Biochemist: The target is a Streptomyces protein containing a putative glycosyl hydrolase family 98 carbohydrate-binding module: MSDLGYDVTGDGTRPEIQLGESSWVWQRYGMSIDGKQYARGVTVHGDSSVTIALNRQCTAYDALAGVDDMTLGLGKVSFSVYADGVRLWHSGTVRGNDPAVPVHVNLTGRRTVRLVVQPHGGLLDRAALADWAESRFTCR

The starting binder is this nanobody: ELQLVESGGGLVQAGGSLTVSCAASGRGFSEYVLGWSRQAPGKERELVAGINPDGEIGYADTVKGRFTISRDNAKNTLYLQMNSLKPEDTAMYYCAAKLVGPSPSGRFYWGQGTQVTVSG

Predicted structure:
Amino acid sequence: MSDLGYDVTGDGTRPEIQLGESSWVWQRYGMSIDGKQYARGVTVHGDSSVTIALNRQCTAYDALAGVDDMTLGLGKVSFSVYADGVRLWHSGTVRGNDPAVPVHVNLTGRRTVRLVVQPHGGLLDRAALADWAESRFTCR
Amino acid sequence: ELQLVESGGGLVQAGGSLTVSCAASGRGFSEYVLGWSRQAPGKERELVAGINPDGEIGYADTVKGRFTISRDNAKNTLYLQMNSLKPEDTAMYYCAAKLVGPSPSGRFYWGQGTQVTVSG
């Protein structure tokens, strides 16, 4: 299993977060969405973009997307996955206390992926904590 | 089910400090995600801070570095220590709790709130 990688050297063969092109990212080993606990994933703000170099080694991205319970049920956001500038997946509106939304995206042949969270209710939703739980790349 | 009662609010001068507390009654306090929100007149309720059962903590940017959330599972109490208070921190402060586990749970439980007023 590959979590989102933190290899900042840029010459690894695994997914690598591009820190200069990404919003704040908190890699965690525990989180909850709608009361359900997940073993790992990443937490971001409700207005965020995370860019990940794939080095064409990956065929899929999987996650469970949702508003983190530490947001106290207050957030309203949407999640999107872009690969090489093309949106491959979109959640629609996701609120605090909604169950997590499954994410599955085919990444075969892709160079980069971008994990995007957008606020829906204005400035207050920017402060939401949003999770890509069980975030996993399937790679060779 | 968890019942929540906030206390410790009051009037404080700008630059001052105040601790608000949230006493919980019911079973399983240690298995809850807990947090503080606040609501100023005419504004929507906003996140202040959250703390999960594992002790991980999130803060709103507007309070980071000034406020500290903590939990005492032995006393079933959640705390918010507020330092360097500003008039903009004036609000009703609400405690919240949600049971977490392998199955989805219901909505957050909320207290009635405690008023914090910061004068310049």

With each chain numbered sequentially, where do they meet?

Structural biologist: Binder L47, A96, F108 and W110 surround target L72, while binder V33 rests on target D69 and M70. The binder's CDR3 loop runs along target D34 to Q37, and its CDR2 reaches target W26 and R28. These structures and all the binding outcomes are computed, not measured.

Biochemist: Binder E56 touches target W26 and salt-bridges R28, binder P104 grazes target D34, and binder F108 covers target D69, L72 and G73. Does the E56W, P104H, F108D mutant outperform the parent?

Structural biologist: No, it is predicted to underperform badly, with no reliable pose. Losing a salt bridge and putting a carboxylate near target D69 could both hurt, but the effects cannot be separated.

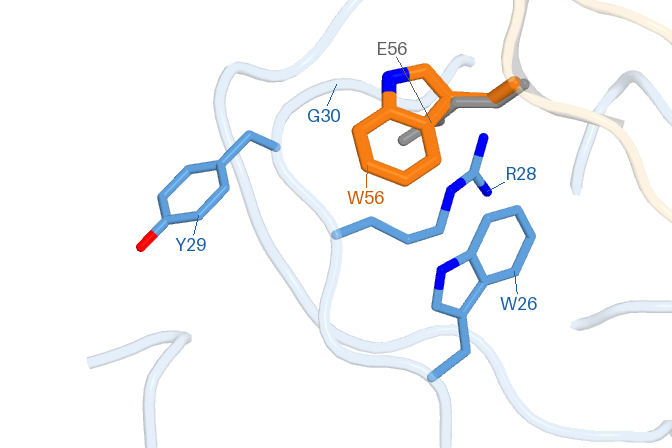
E56W near target W26 and R28, with the old side chain gray, the new one orange and target residues blue. Throughout, dashed lines are the polar contacts of just the one model drawn; the text follows the consensus of the predictions, so the two can differ.

Biochemist: Binder I51 brushes target M70, binder V100 contacts target S32, G35 and Q37, and binder G101 forms backbone hydrogen bonds with the latter two. Would I51V, V100I and G101L leave binding unaffected?

Structural biologist: No, predicted binding drops sharply, and no convincing complex emerges. Leucine might crowd the backbone pairing, though any of the three could contribute.

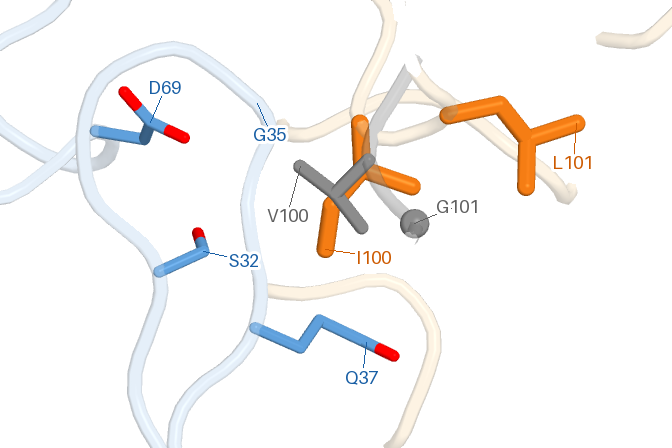
V100I and G101L beside target S32, G35 and Q37.

Biochemist: What verdict would you give F108V, replacing the ring over target D69, L72 and G73?

Structural biologist: Unfavourable; modelled binding goes down. Valine keeps only target L72, probably lacking the ring's reach. Despite new contacts elsewhere with target M70 and L74, binder G101 loses its bond to target Q37.

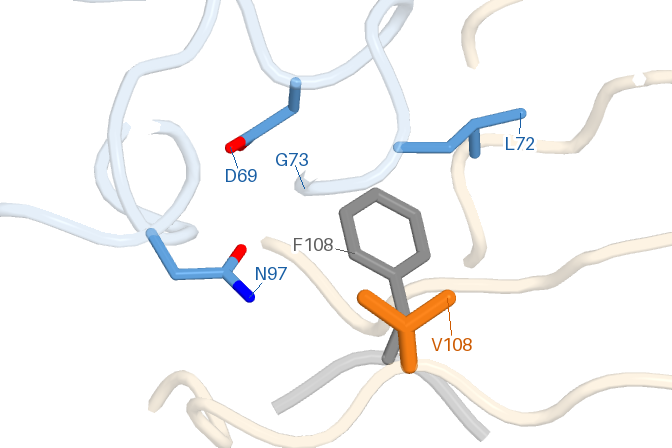
F108V beside target D69, L72 and G73.

Biochemist: Binder L99 only skims target G35. How would L99I fare?

Structural biologist: Likely worse than the parent. That light touch persists and binder W110 gains target L74, so the contacts don't explain the decline.

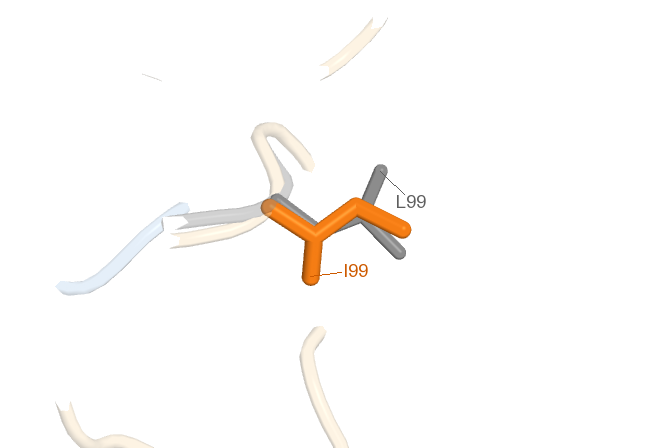
The binder's L99I mutation.

Biochemist: Binder K98 contacts target D34, G35 and D69, salt-bridging D34 and hydrogen-bonding N97. Binder D54 has no stable contact, and binder R107 grazes target N97. Do D54N, K98R and R107K together beat the parent?

Structural biologist: They do in the prediction, and this mutant becomes the parent. R98 keeps the salt bridge and hydrogen bond, leaves target D69 and adds a bond to the target D34 backbone. Neither N54 nor K107 holds a contact, while binder N52 and P104 gain target M70 and G35, respectively. No single mutation can take the credit.

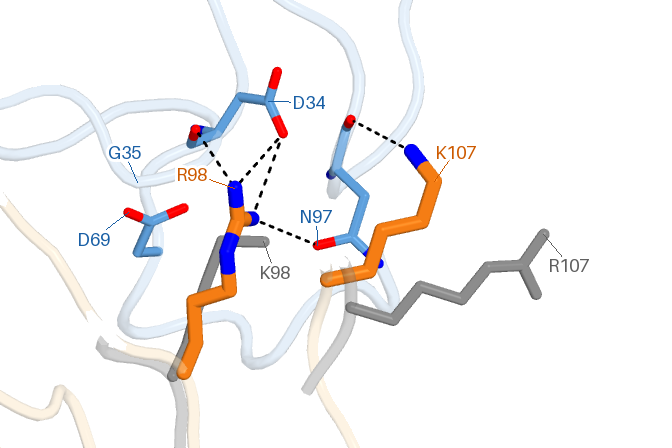
K98R and R107K near target D34 and N97.

Biochemist: Binder G50 brushes target M70, binder P102 skims target K36 and Q37, and binder K107 is free. Would G50L, P102G and K107Q leave binding unchanged?

Structural biologist: No, expected binding falls steeply, without a dependable pose. Leucine may not fit, or losing proline may loosen CDR3.

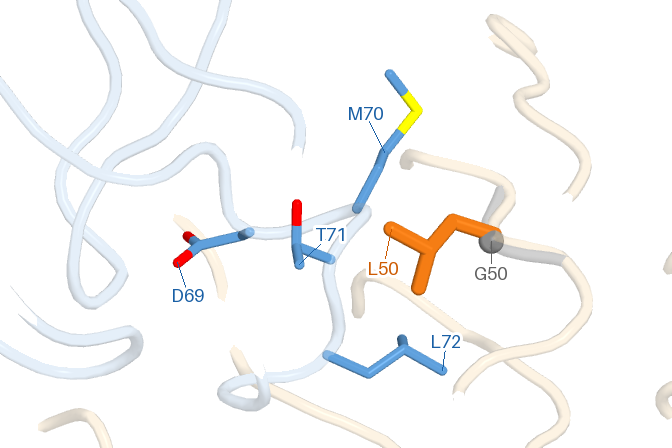
G50L overlaid on the parent's pose, near target M70 and T71.

Biochemist: What is your verdict on F108I, again replacing the ring against target D69, L72 and G73?

Structural biologist: Strongly unfavourable; the model cannot place the binder confidently. As with valine, a branched aliphatic group seems a poor substitute for a flat ring.

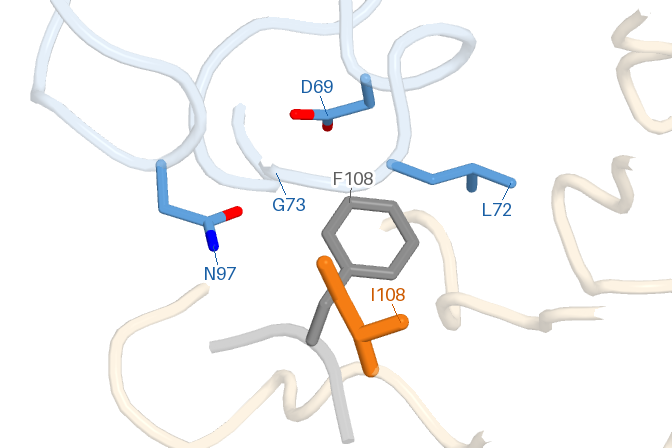
F108I near target D69, L72 and G73.

Biochemist: Binder G101 pairs with the backbone of target G35 and Q37. How would G101A alone do?

Structural biologist: Likely worse. Both hydrogen bonds survive, but binder V100 loses target G35. Even a methyl group may shift this closely fitted stretch.

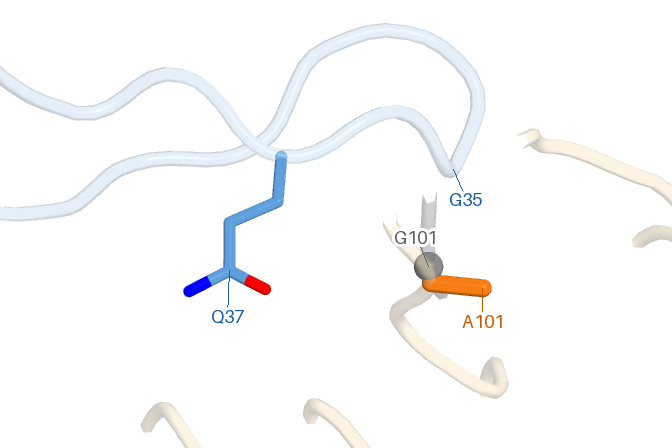
G101A beside target G35 and Q37.

Biochemist: Binder R98 engages target D34, G35 and N97. Is it correct that the reversal, R98K, outperforms the parent?

Structural biologist: No, predicted performance is on par, and arginine stays. Lysine salt-bridges both target D34 and D69; binder S105 gains a backbone bond to target D34, while binder P104 loses target G35. Either cation seems adequate, suggesting the earlier gain owes more to D54N or R107K.

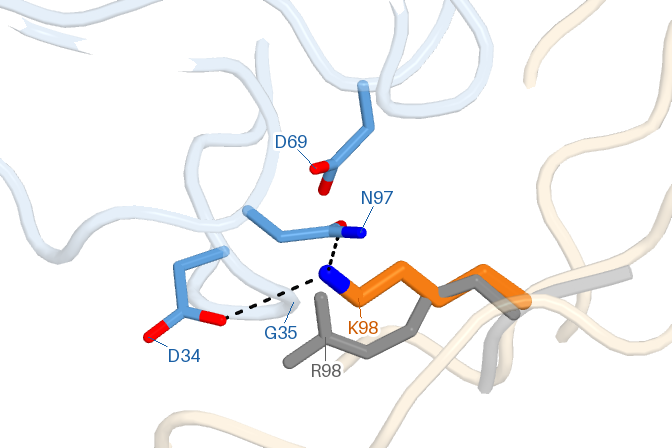
R98K among target D34, D69 and N97.

Biochemist: Binder S103 makes no lasting contact. Would S103D leave binding unaffected?

Structural biologist: Yes, computed binding is essentially unaffected, although binder W110 loses target L72. The aspartate finds no partner, which may explain its tolerance. The parent keeps serine.

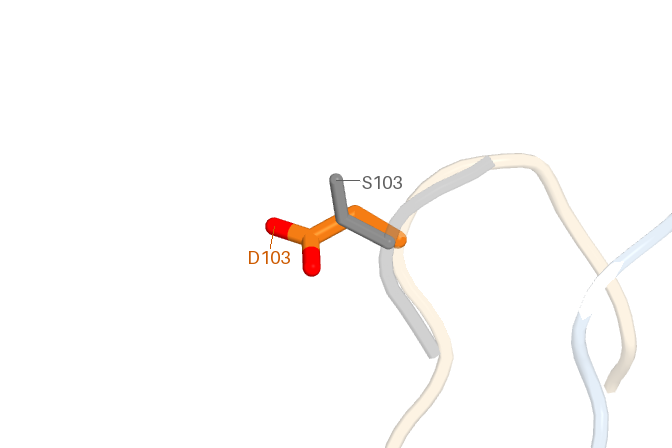
The binder's S103D mutation.

Biochemist: Binder G50, in CDR2, lightly touches target M70. How do you judge G50V?

Structural biologist: Strongly unfavourable; predicted binding falls far below the parent's, with no trustworthy pose. There appears to be too little room for a branched side chain.

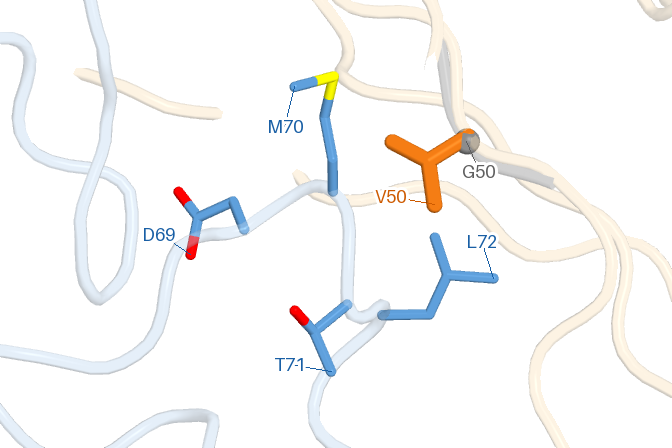
G50V overlaid on the parent's pose, near target M70 and T71.

Biochemist: Binder N54 lacks a steady partner on the target. How would N54G fare?

Structural biologist: Likely better; predicted binding goes up, and G54 is carried forward. The contacts stay the same, so they don't explain it. Perhaps glycine eases the CDR2 backbone into a suitable shape.

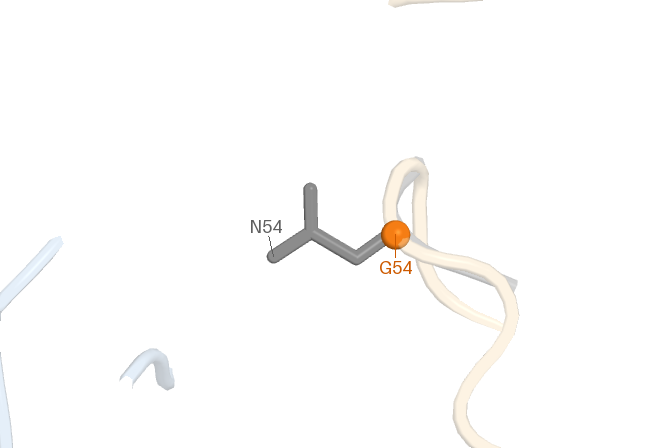
The binder's N54G mutation.

Biochemist: Binder G35, G50 and P102 graze target L72, M70 and the K36–Q37 pair, respectively. Do G35Y, G50Y and P102A together outperform the parent?

Structural biologist: No, they are predicted to do far worse, with no settled pose. Two tyrosines probably overfill the space around target M70 and L72, consistent with the other enlargements at binder position 50.

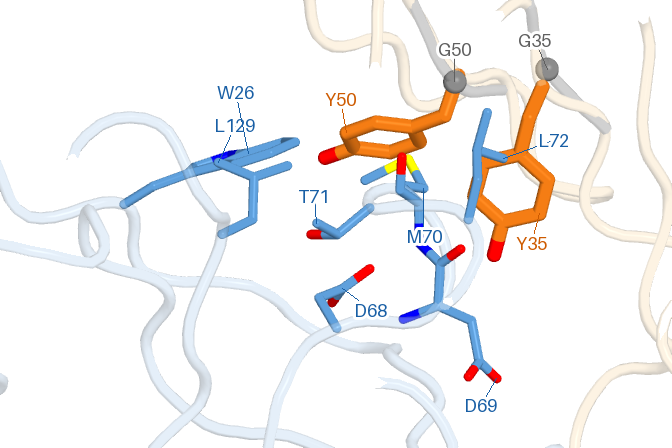
G50Y and G35Y overlaid on the parent's pose, near target M70 and L72.

Biochemist: Binder V33 contacts target D69 and M70, binder I57 brushes target W26 and M70, and binder F108 covers target D69, L72 and G73. Would V33I, I57Q and F108W leave binding as it is?

Structural biologist: No, modelled binding drops. Those contacts persist and W108 hydrogen-bonds target N97, but binder N52 and R98 lose target M70 and G35, respectively. The added bulk may displace neighbours.

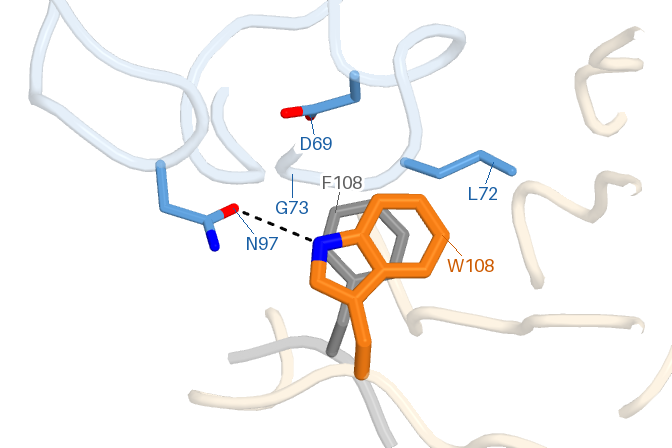
F108W beside target D69, L72 and N97.

Biochemist: Binder G58 just reaches target M70 and L129. What verdict does G58Y get?

Structural biologist: Favourable; expected binding rises, making this the parent. Tyrosine lies against target W24, W26 and L129 and hydrogen-bonds target H45, apparently filling a vacant aromatic patch. Binder E56 also gains packing against target R28, though binder E46 and R98 lose target L124 and G35, respectively.

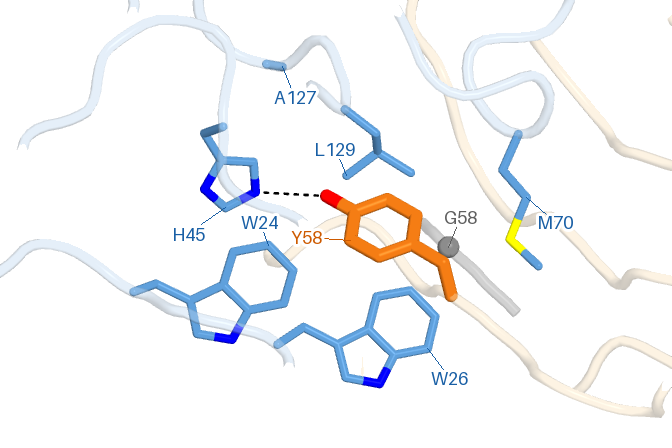
G58Y among target W24, W26, H45 and L129.

Biochemist: Were the binder to carry V33F, where valine meets target D69 and M70, how would it fare?

Structural biologist: Likely worse. Phenylalanine adds target L72 and binder K107 gains target N97, but binder E56 loses its packing against target R28. The ring may nudge CDR2 out of place.

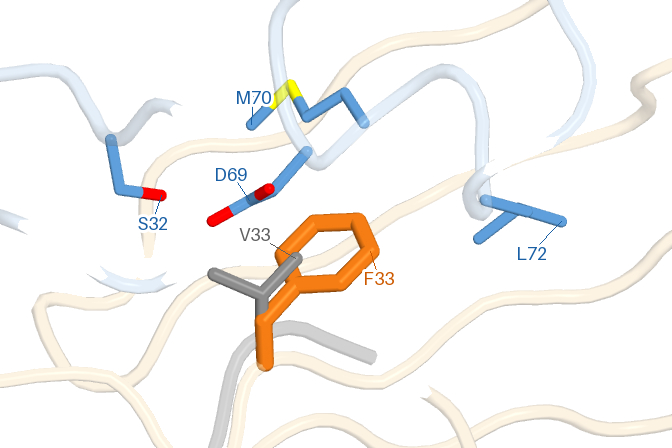
V33F beside target D69, M70 and L72.

Biochemist: Binder P104 rests on target G35 and K36. Does P104V outperform the parent?

Structural biologist: No, they are predicted to be on par, so proline stays. Valine only skims target D34, G35 and K36, while binder R98 regains target G35, possibly compensating.

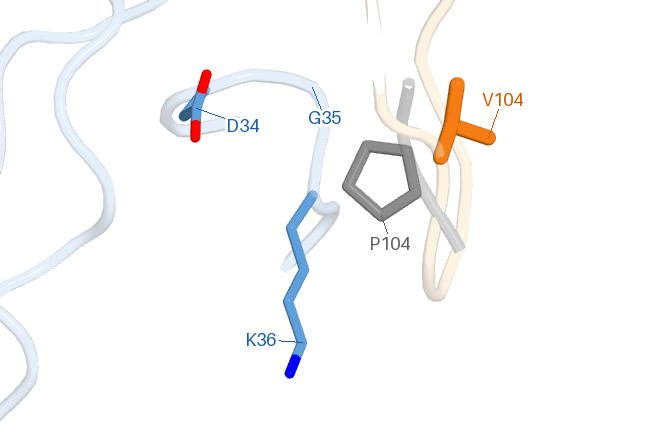
P104V near target D34, G35 and K36.

Biochemist: Which design ranks best overall?

Structural biologist: The one carrying D54G, G58Y, K98R and R107K, predicted to bind far better than the start: ELQLVESGGGLVQAGGSLTVSCAASGRGFSEYVLGWSRQAPGKERELVAGINPGGEIYYADTVKGRFTISRDNAKNTLYLQMNSLKPEDTAMYYCAARLVGPSPSGKFYWGQGTQVTVSG

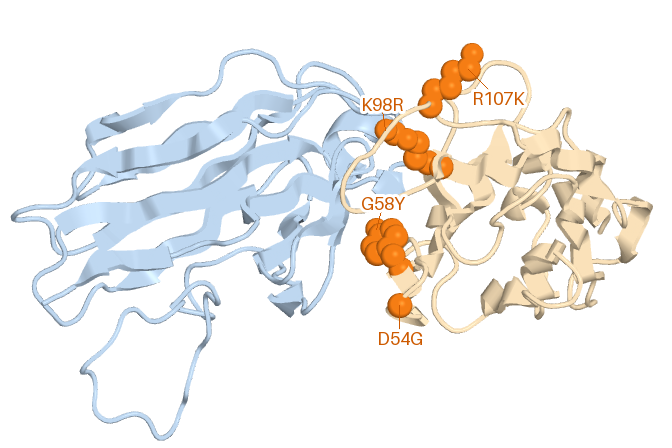
The final complex, with the target pale blue, the binder pale orange and changed side chains as orange spheres.

Biochemist: What does this target want from a binder?

Structural biologist: The predictions favour two aromatic anchors: binder Y58 against target W24, W26, H45 and L129, and binder F108 in the hydrophobic cluster around target L72. They favour keeping binder E56 opposite target R28, arginine or lysine at binder 98 opposite target D34, and binder V100 and G101 close along target G35 and Q37. Elsewhere in the binder, they prefer valine at 33, leucine at 99 and glycine at 54, while 103 and 104 tolerate the changes tried. They disfavour enlarging binder G50 or G101, putting a ring at 33, and exchanging F108 for a branched aliphatic residue.